A nanobody against a YlxR domain-containing protein

The surface this nanobody covers is a patch of short strands and neighboring loops, with a helix at one edge, on a YlxR domain-containing protein from Candidatus Melainabacteria. All structures here are computed, and every effect on binding is a call based on a modeled interface, with nothing measured.

Target sequence: MVKITRVHNTRNILINPPSTYFGRSSYICYNKECVQNVIKRKKLPKSLKTEISQEIIEQIKNLTGIK

Starting nanobody: QVQLQESGGGLVQAGGSLRLSCAASGRTLSILEVGWFRQAPGKEREFVAAIKWYSGSTNYADSVKGRFTISRDNAKNTVYLQMNSLKPEDTAVYYCAALVLLSLYESTAYWGQGTQVTVSS

Numbering runs sequentially along each chain, without an antibody scheme. At the start, the target's Phe22 is surrounded by the binder's Glu33, Phe37, Ala97, Leu99 and Ala109. The binder's CDR3 loop runs along a target strand, with backbone hydrogen bonds from Tyr105 to target Tyr27 and from Ser107 to target Ser25. Each variant is made from, and compared with, the best design so far, called the parent.

What is modeled first is L101R, in CDR3, and it appears to enhance binding. Leu101 has no steady contact with the target, whereas arginine lies against target Tyr27. Elsewhere, the binder's Trp111 picks up target Phe22. The gain plausibly comes from a side chain that can reach the tyrosine ring and rest on it. This variant becomes the parent.

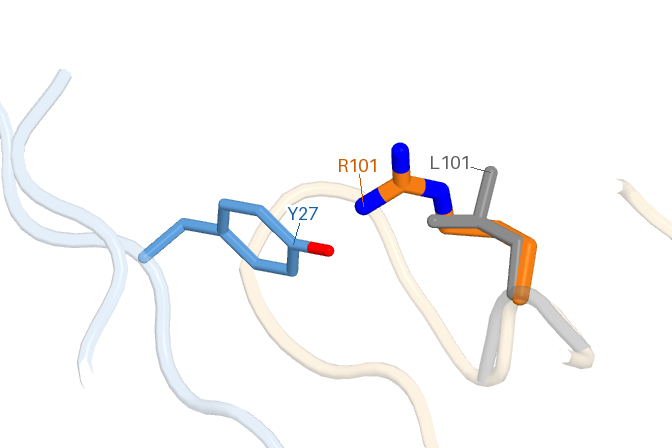
L101R beside target Tyr27, with the old side chain in gray, the new one in orange and target residues in blue. Dashes in these pictures mark polar contacts in a single prediction; the discussion ignores those that don't recur across predictions.

S107W likely makes the binder far looser than the parent, by prediction. Ser107 of CDR3 pairs its backbone with target Ser25 and both hydrogen-bonds to and packs against target Tyr27. With tryptophan, no reliable complex emerges. A residue held this close to the strand probably has no room for an indole ring, so serine stays.

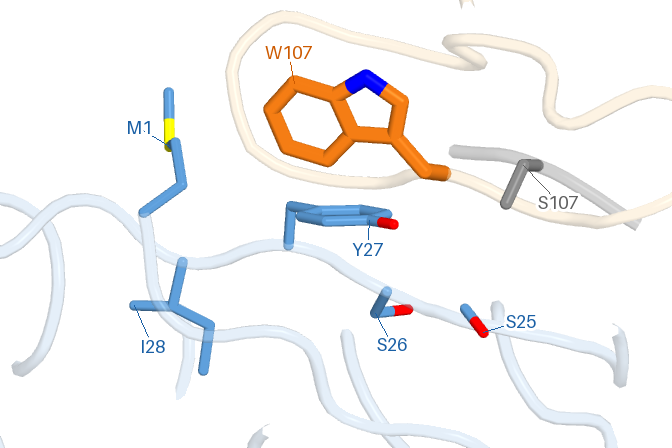
S107W with target Met1, Ser25, Ser26, Tyr27 and Ile28.

Checked in silico, E33I in CDR1 looks like a wash. Glutamate and isoleucine both lean on target Phe22. A hydrophobic residue might seem the better neighbor for that ring, but the carbon stem of glutamate apparently serves as well. The parent keeps Glu33.

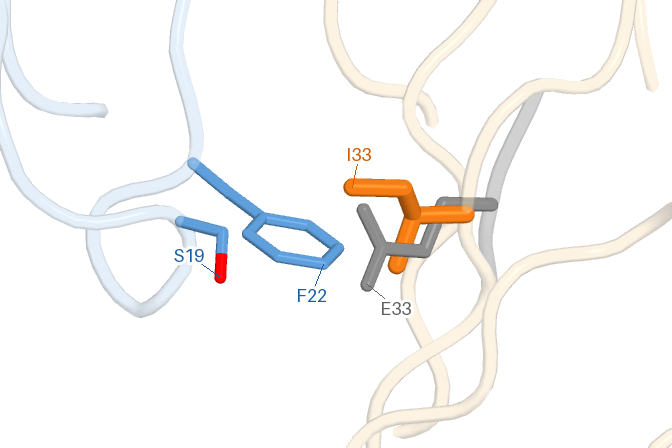
E33I with target Ser19 and Phe22.

With E106F, the binder is predicted to hold the target less tightly. Glu106 of CDR3 hydrogen-bonds to Ser47 on the target's helix. Phenylalanine gives up that bond and packs against target Arg24, Ser25 and Ser47, while the binder's Leu104 settles onto target Met1. The ring may fit this polar spot poorly, despite touching more of it. The swap is dropped.

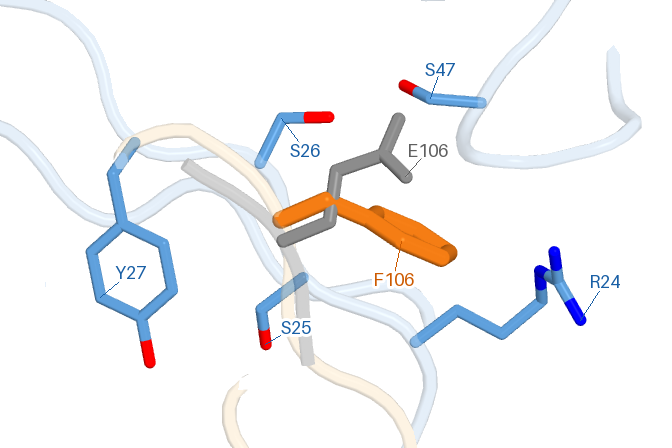
E106F with target Arg24, Ser25, Ser26, Tyr27 and Ser47.

Judged against the parent, G35W confers greatly diminished predicted binding. Gly35, in CDR1, only grazes target Phe22, and the tryptophan variant yields no trustworthy pose. The absence of a side chain may be what leaves room for the target's ring. Glycine is retained.

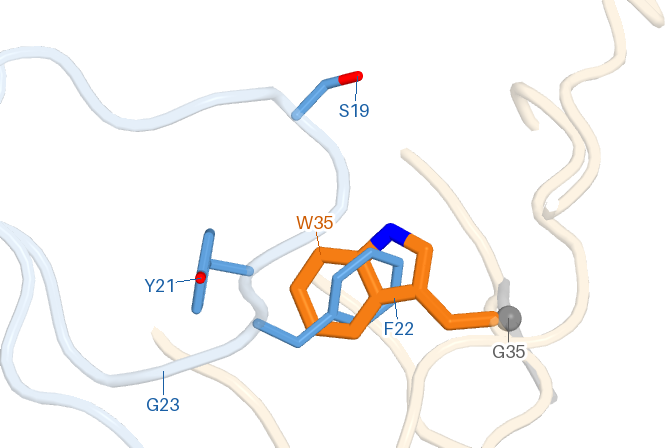
G35W laid onto the parent's pose, with target Ser19, Tyr21, Phe22 and Gly23.

What is modeled next is T108Y, and it appears to impair binding severely. Thr108 of CDR3 rests against target Arg24. Tyrosine can stack well with arginine, yet this variant finds no convincing placement on the target. Its ring may be too bulky for a residue so near the paired backbones, and the swap is set aside.

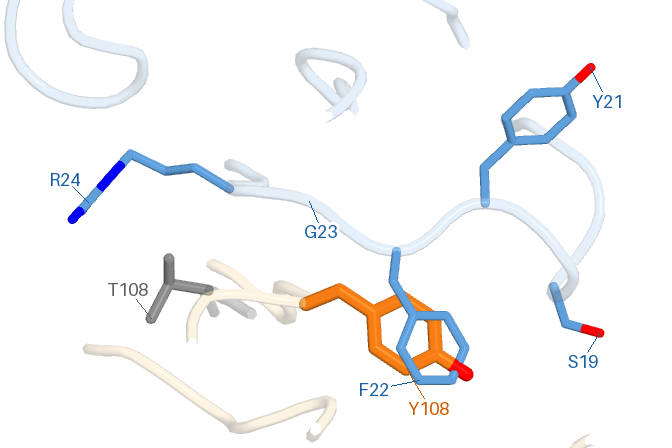
T108Y laid onto the parent's pose, with target Ser19, Tyr21, Phe22, Gly23 and Arg24.

Y105F is expected to make the binder neither tighter nor looser. Like tyrosine, phenylalanine at this CDR3 position packs against target Met1 and keeps the backbone hydrogen bond to target Tyr27. The hydroxyl seems to contribute little, and the parent is unchanged.

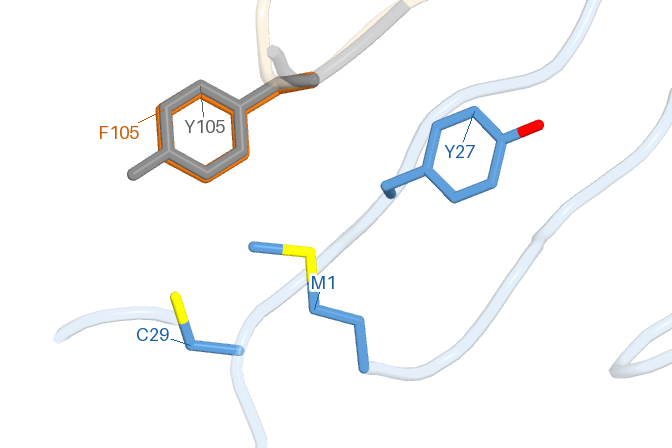
Y105F with target Met1, Tyr27 and Cys29.

In silico, A50H in CDR2 looks like an even trade. Ala50 scarcely reaches target Phe22, while histidine packs against both Phe22 and Ser19 of the target and hydrogen-bonds to the serine. The binder's Glu33, however, loses its contact with Phe22. The gain and loss may cancel, and Ala50 stays.

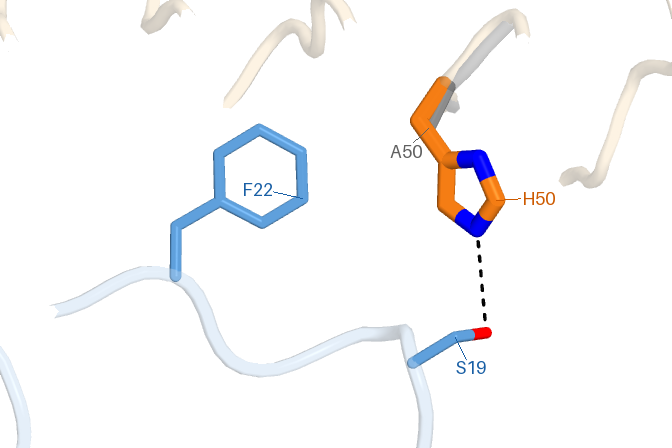
A50H with target Ser19 and Phe22.

With Y105D, the modeled binder appears to grip just as tightly. Aspartate loses the packing against target Met1, touches target Tyr27 instead, and preserves the backbone hydrogen bond to it. Since tyrosine, phenylalanine and aspartate fare alike, this position probably works mainly through its backbone. Tyr105 remains.

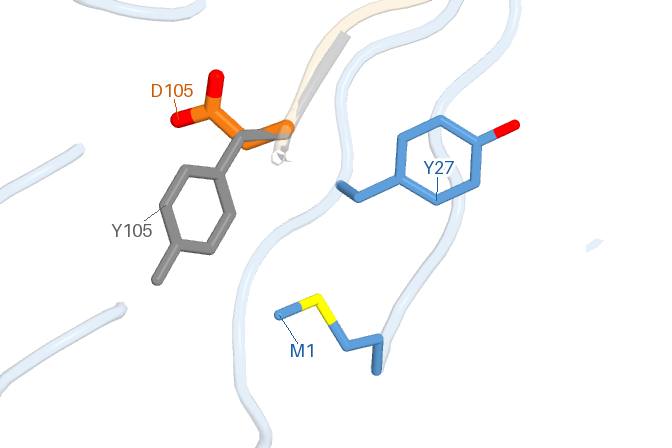
Y105D with target Met1 and Tyr27.

Relative to the parent, the combination of G35L, L99Y and Y105F confers much weaker predicted binding. Gly35 and the CDR3 residue Leu99 both border target Phe22, and Tyr105 pairs with target Tyr27, but the variant has no dependable pose. Y105F is neutral alone, so suspicion falls on added bulk around Phe22, though the other two swaps cannot be separated. None is kept.

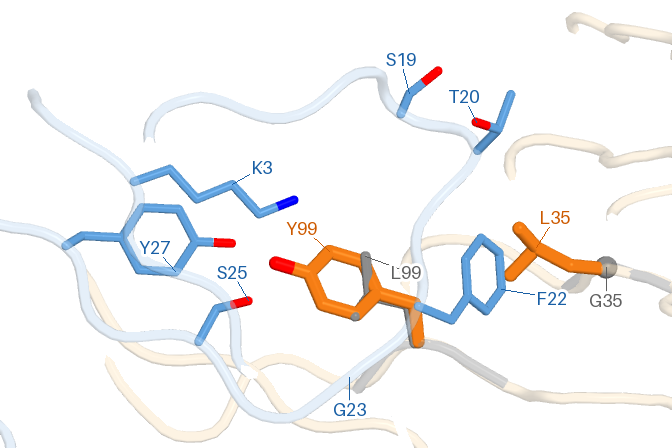
L99Y and G35L laid onto the parent's pose, with target Lys3, Ser19, Thr20, Phe22, Gly23, Ser25 and Tyr27.

Modeling R101W suggests that it leaves binding unaffected. Tryptophan lies against target Tyr27 as arginine does. This suggests that the benefit at position 101 comes from covering the ring and does not require a positive charge. Arg101 stays in the parent.

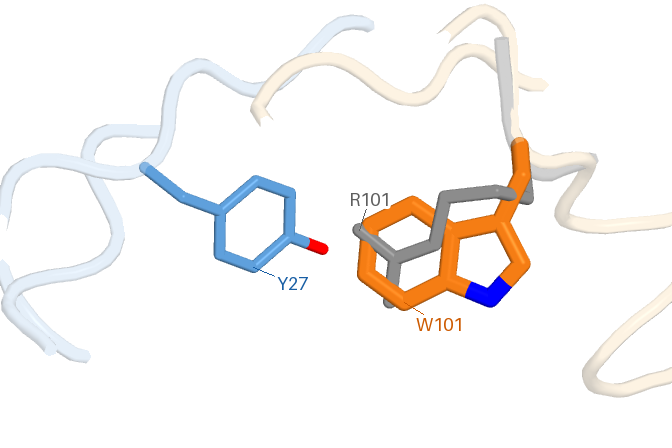
R101W with target Tyr27.

L99D likely makes a tighter binder, according to the prediction. Leu99 only packs against target Phe22; aspartate keeps that contact and adds a salt bridge to target Lys3. The binder also gains hydrogen bonds from Glu33 to target Ser19 and from the Ala109 backbone to that of target Gly23, although Trp111 slips off Phe22. A seemingly hydrophobic site thus appears to reward an acid, because a lysine is within reach. This variant is the new parent.

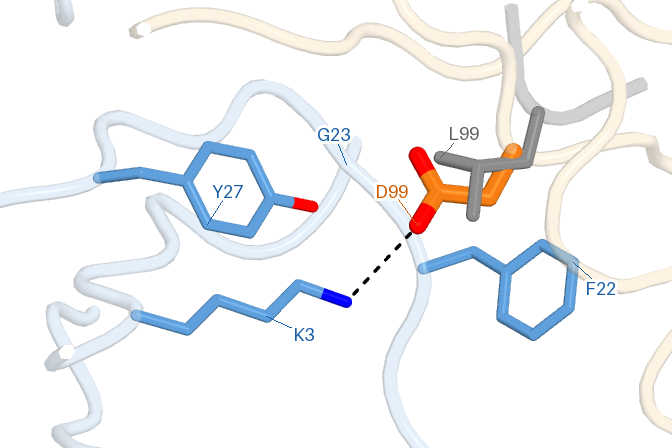
L99D with target Lys3, Phe22, Gly23 and Tyr27.

Checked in silico, D99T looks like a downgrade. Threonine still touches target Phe22, but the salt bridge to target Lys3 disappears, along with the backbone bond between binder Ala109 and target Gly23. This supports the inference that aspartate helps through its charge, beyond simply being small and polar. Asp99 is retained.

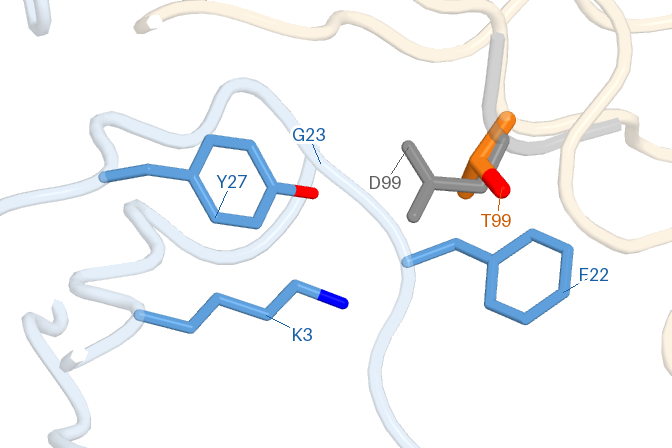
D99T with target Lys3, Phe22, Gly23 and Tyr27.

With N59A, the binder is predicted to bind more tightly. Asn59 of CDR2 only brushes target Ser19 and Thr20, and alanine just brushes Ser19. No new interaction appears, so the contacts do not explain the gain. The swap is carried forward.

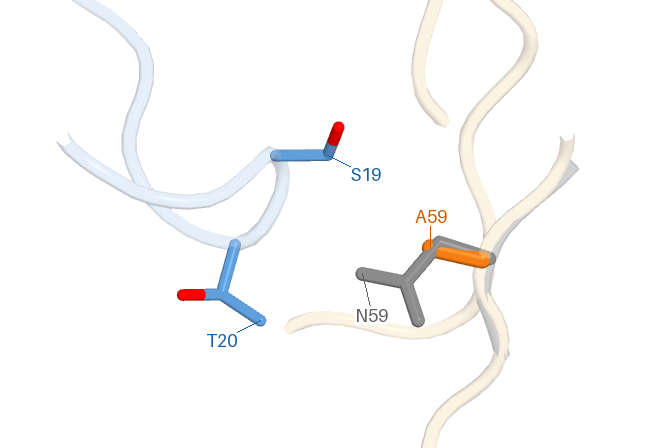
N59A with target Ser19 and Thr20.

Judged against the parent, E106I, T108D and A109S together confer improved predicted binding. All lie in CDR3. Ile106 packs against target Ser47 in place of glutamate's hydrogen bond. Thr108 by now hardly touches target Gly23 and Arg24, whereas Asp108 packs against Arg24 and forms a salt bridge with it. Ser109 keeps alanine's packing on target Phe22 and Gly23 and its backbone bond to Gly23, adding a hydrogen bond to target His8.

The new polar pairings are plausible contributors, but no swap can be credited alone. The result does suggest that the hydrogen bond to Ser47 is expendable in this setting, so its loss may not fully explain E106F. All three swaps enter the parent.

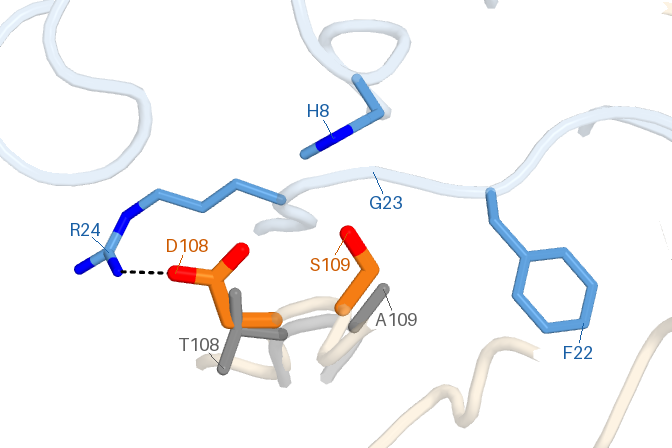
A109S and T108D with target His8, Phe22, Gly23 and Arg24.

What is modeled in this case is R101M, and it appears to leave binding as it is. Methionine also rests on target Tyr27. Arginine, tryptophan and methionine differ in chemistry, but each extends farther than the original leucine, which points to reach as the shared asset. The parent keeps arginine.

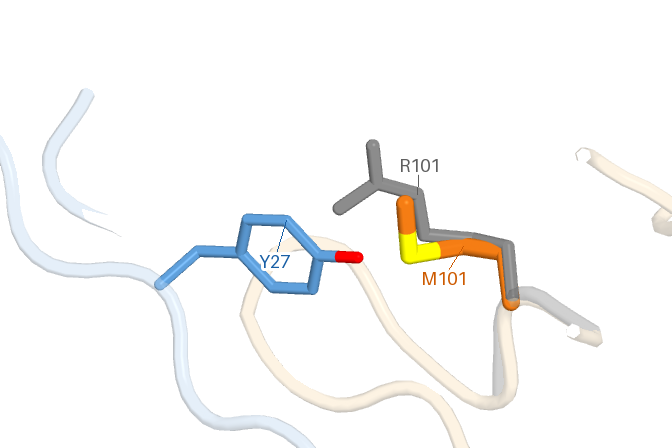
R101M with target Tyr27.

A97S is expected to neither tighten nor loosen the binder. At the base of CDR3, alanine and serine both pack against target Phe22. The small hydroxyl seems to be tolerated without finding a target partner, and Ala97 stays.

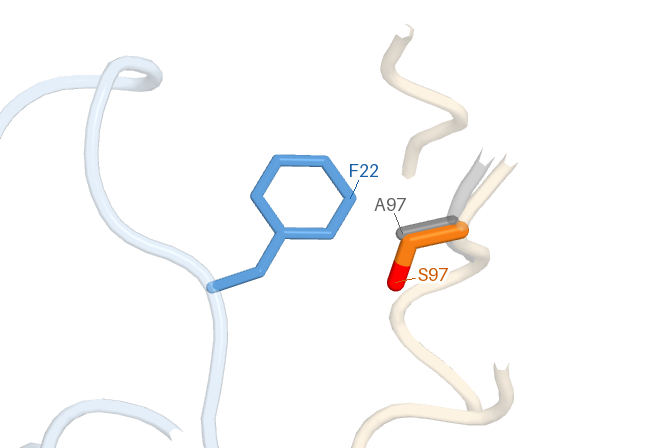
A97S with target Phe22.

Tested together in silico, G35Y, L104I and S109H look like a large downgrade. In the parent, Gly35 skims target Phe22, Leu104 of CDR3 skims target Met1 and Tyr27, and Ser109 fits against target His8, Phe22 and Gly23. The variant cannot be placed with confidence. Crowding at position 35 would fit the earlier results there, but histidine could also disturb the close fit at 109. The swaps cannot be disentangled, and all are discarded.

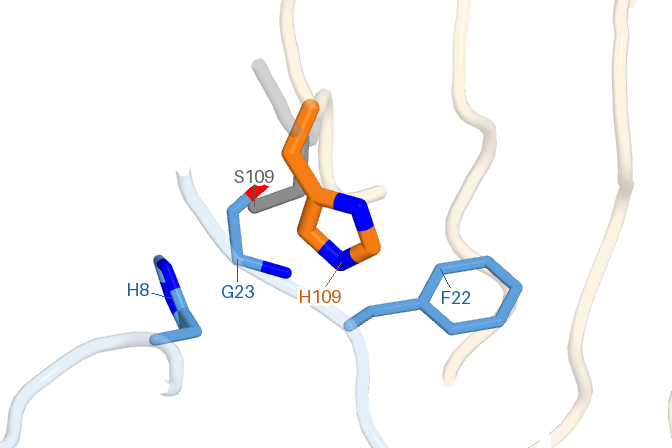
S109H laid onto the parent's pose, with target His8, Phe22 and Gly23.

With L104V, the binder is computed to bind about as tightly as before. Leucine makes only glancing contact with target Met1 and Tyr27, and valine only with Tyr27. This side chain seems peripheral to the interface, and leucine is kept.

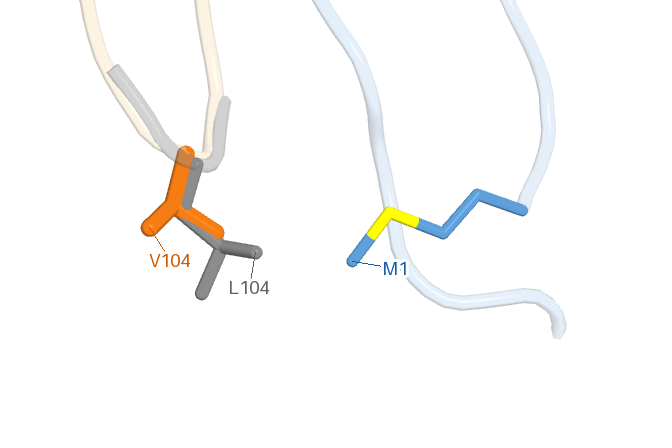
L104V with target Met1.

The best design overall carries N59A, L99D, L101R, E106I, T108D and A109S. It is predicted to bind far better than the starting nanobody, although confidence in its modeled interface is only moderate.

Final nanobody: QVQLQESGGGLVQAGGSLRLSCAASGRTLSILEVGWFRQAPGKEREFVAAIKWYSGSTAYADSVKGRFTISRDNAKNTVYLQMNSLKPEDTAVYYCAADVRLSLYISDSYWGQGTQVTVSS

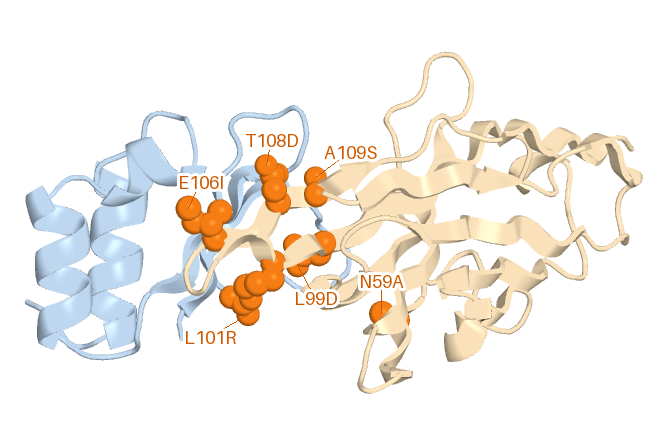
The whole final complex, with the target in pale blue, the binder in pale orange and side chains that differ from the start as orange spheres.

For this target, the predictions favor a binder that cradles Phe22 and lays CDR3 along the strand from Gly23 to Tyr27. Around Phe22, the binder's Glu33, Phe37, Ala97 and Asp99 supply packing, with glycine leaving space at 35 and either alanine or serine serving at 97. Framework residues complete the footprint, with Phe47 against target Ser19 and Thr20 and Trp111 against target His8. Along the strand, binder positions 105, 107 and 109 make the backbone hydrogen bonds. Position 105 accepts quite different side chains, while the favored design has small serines at 107 and 109.

The predictions also favor acids facing the target's basic residues. The evidence is clearest for aspartate at 99, opposite Lys3; aspartate at 108, opposite Arg24, is supported only together with Ile106 and Ser109. Position 101 does best with a side chain that reaches target Tyr27, and alanine is preferred to asparagine at 59 for reasons that remain unclear. The main thing to avoid is bulk where the chains lie close: every variant that enlarges Gly35 loses a reliable pose, as do those with a large aromatic at 107 or 108, and phenylalanine at 106 is disfavored even though it touches more of the target.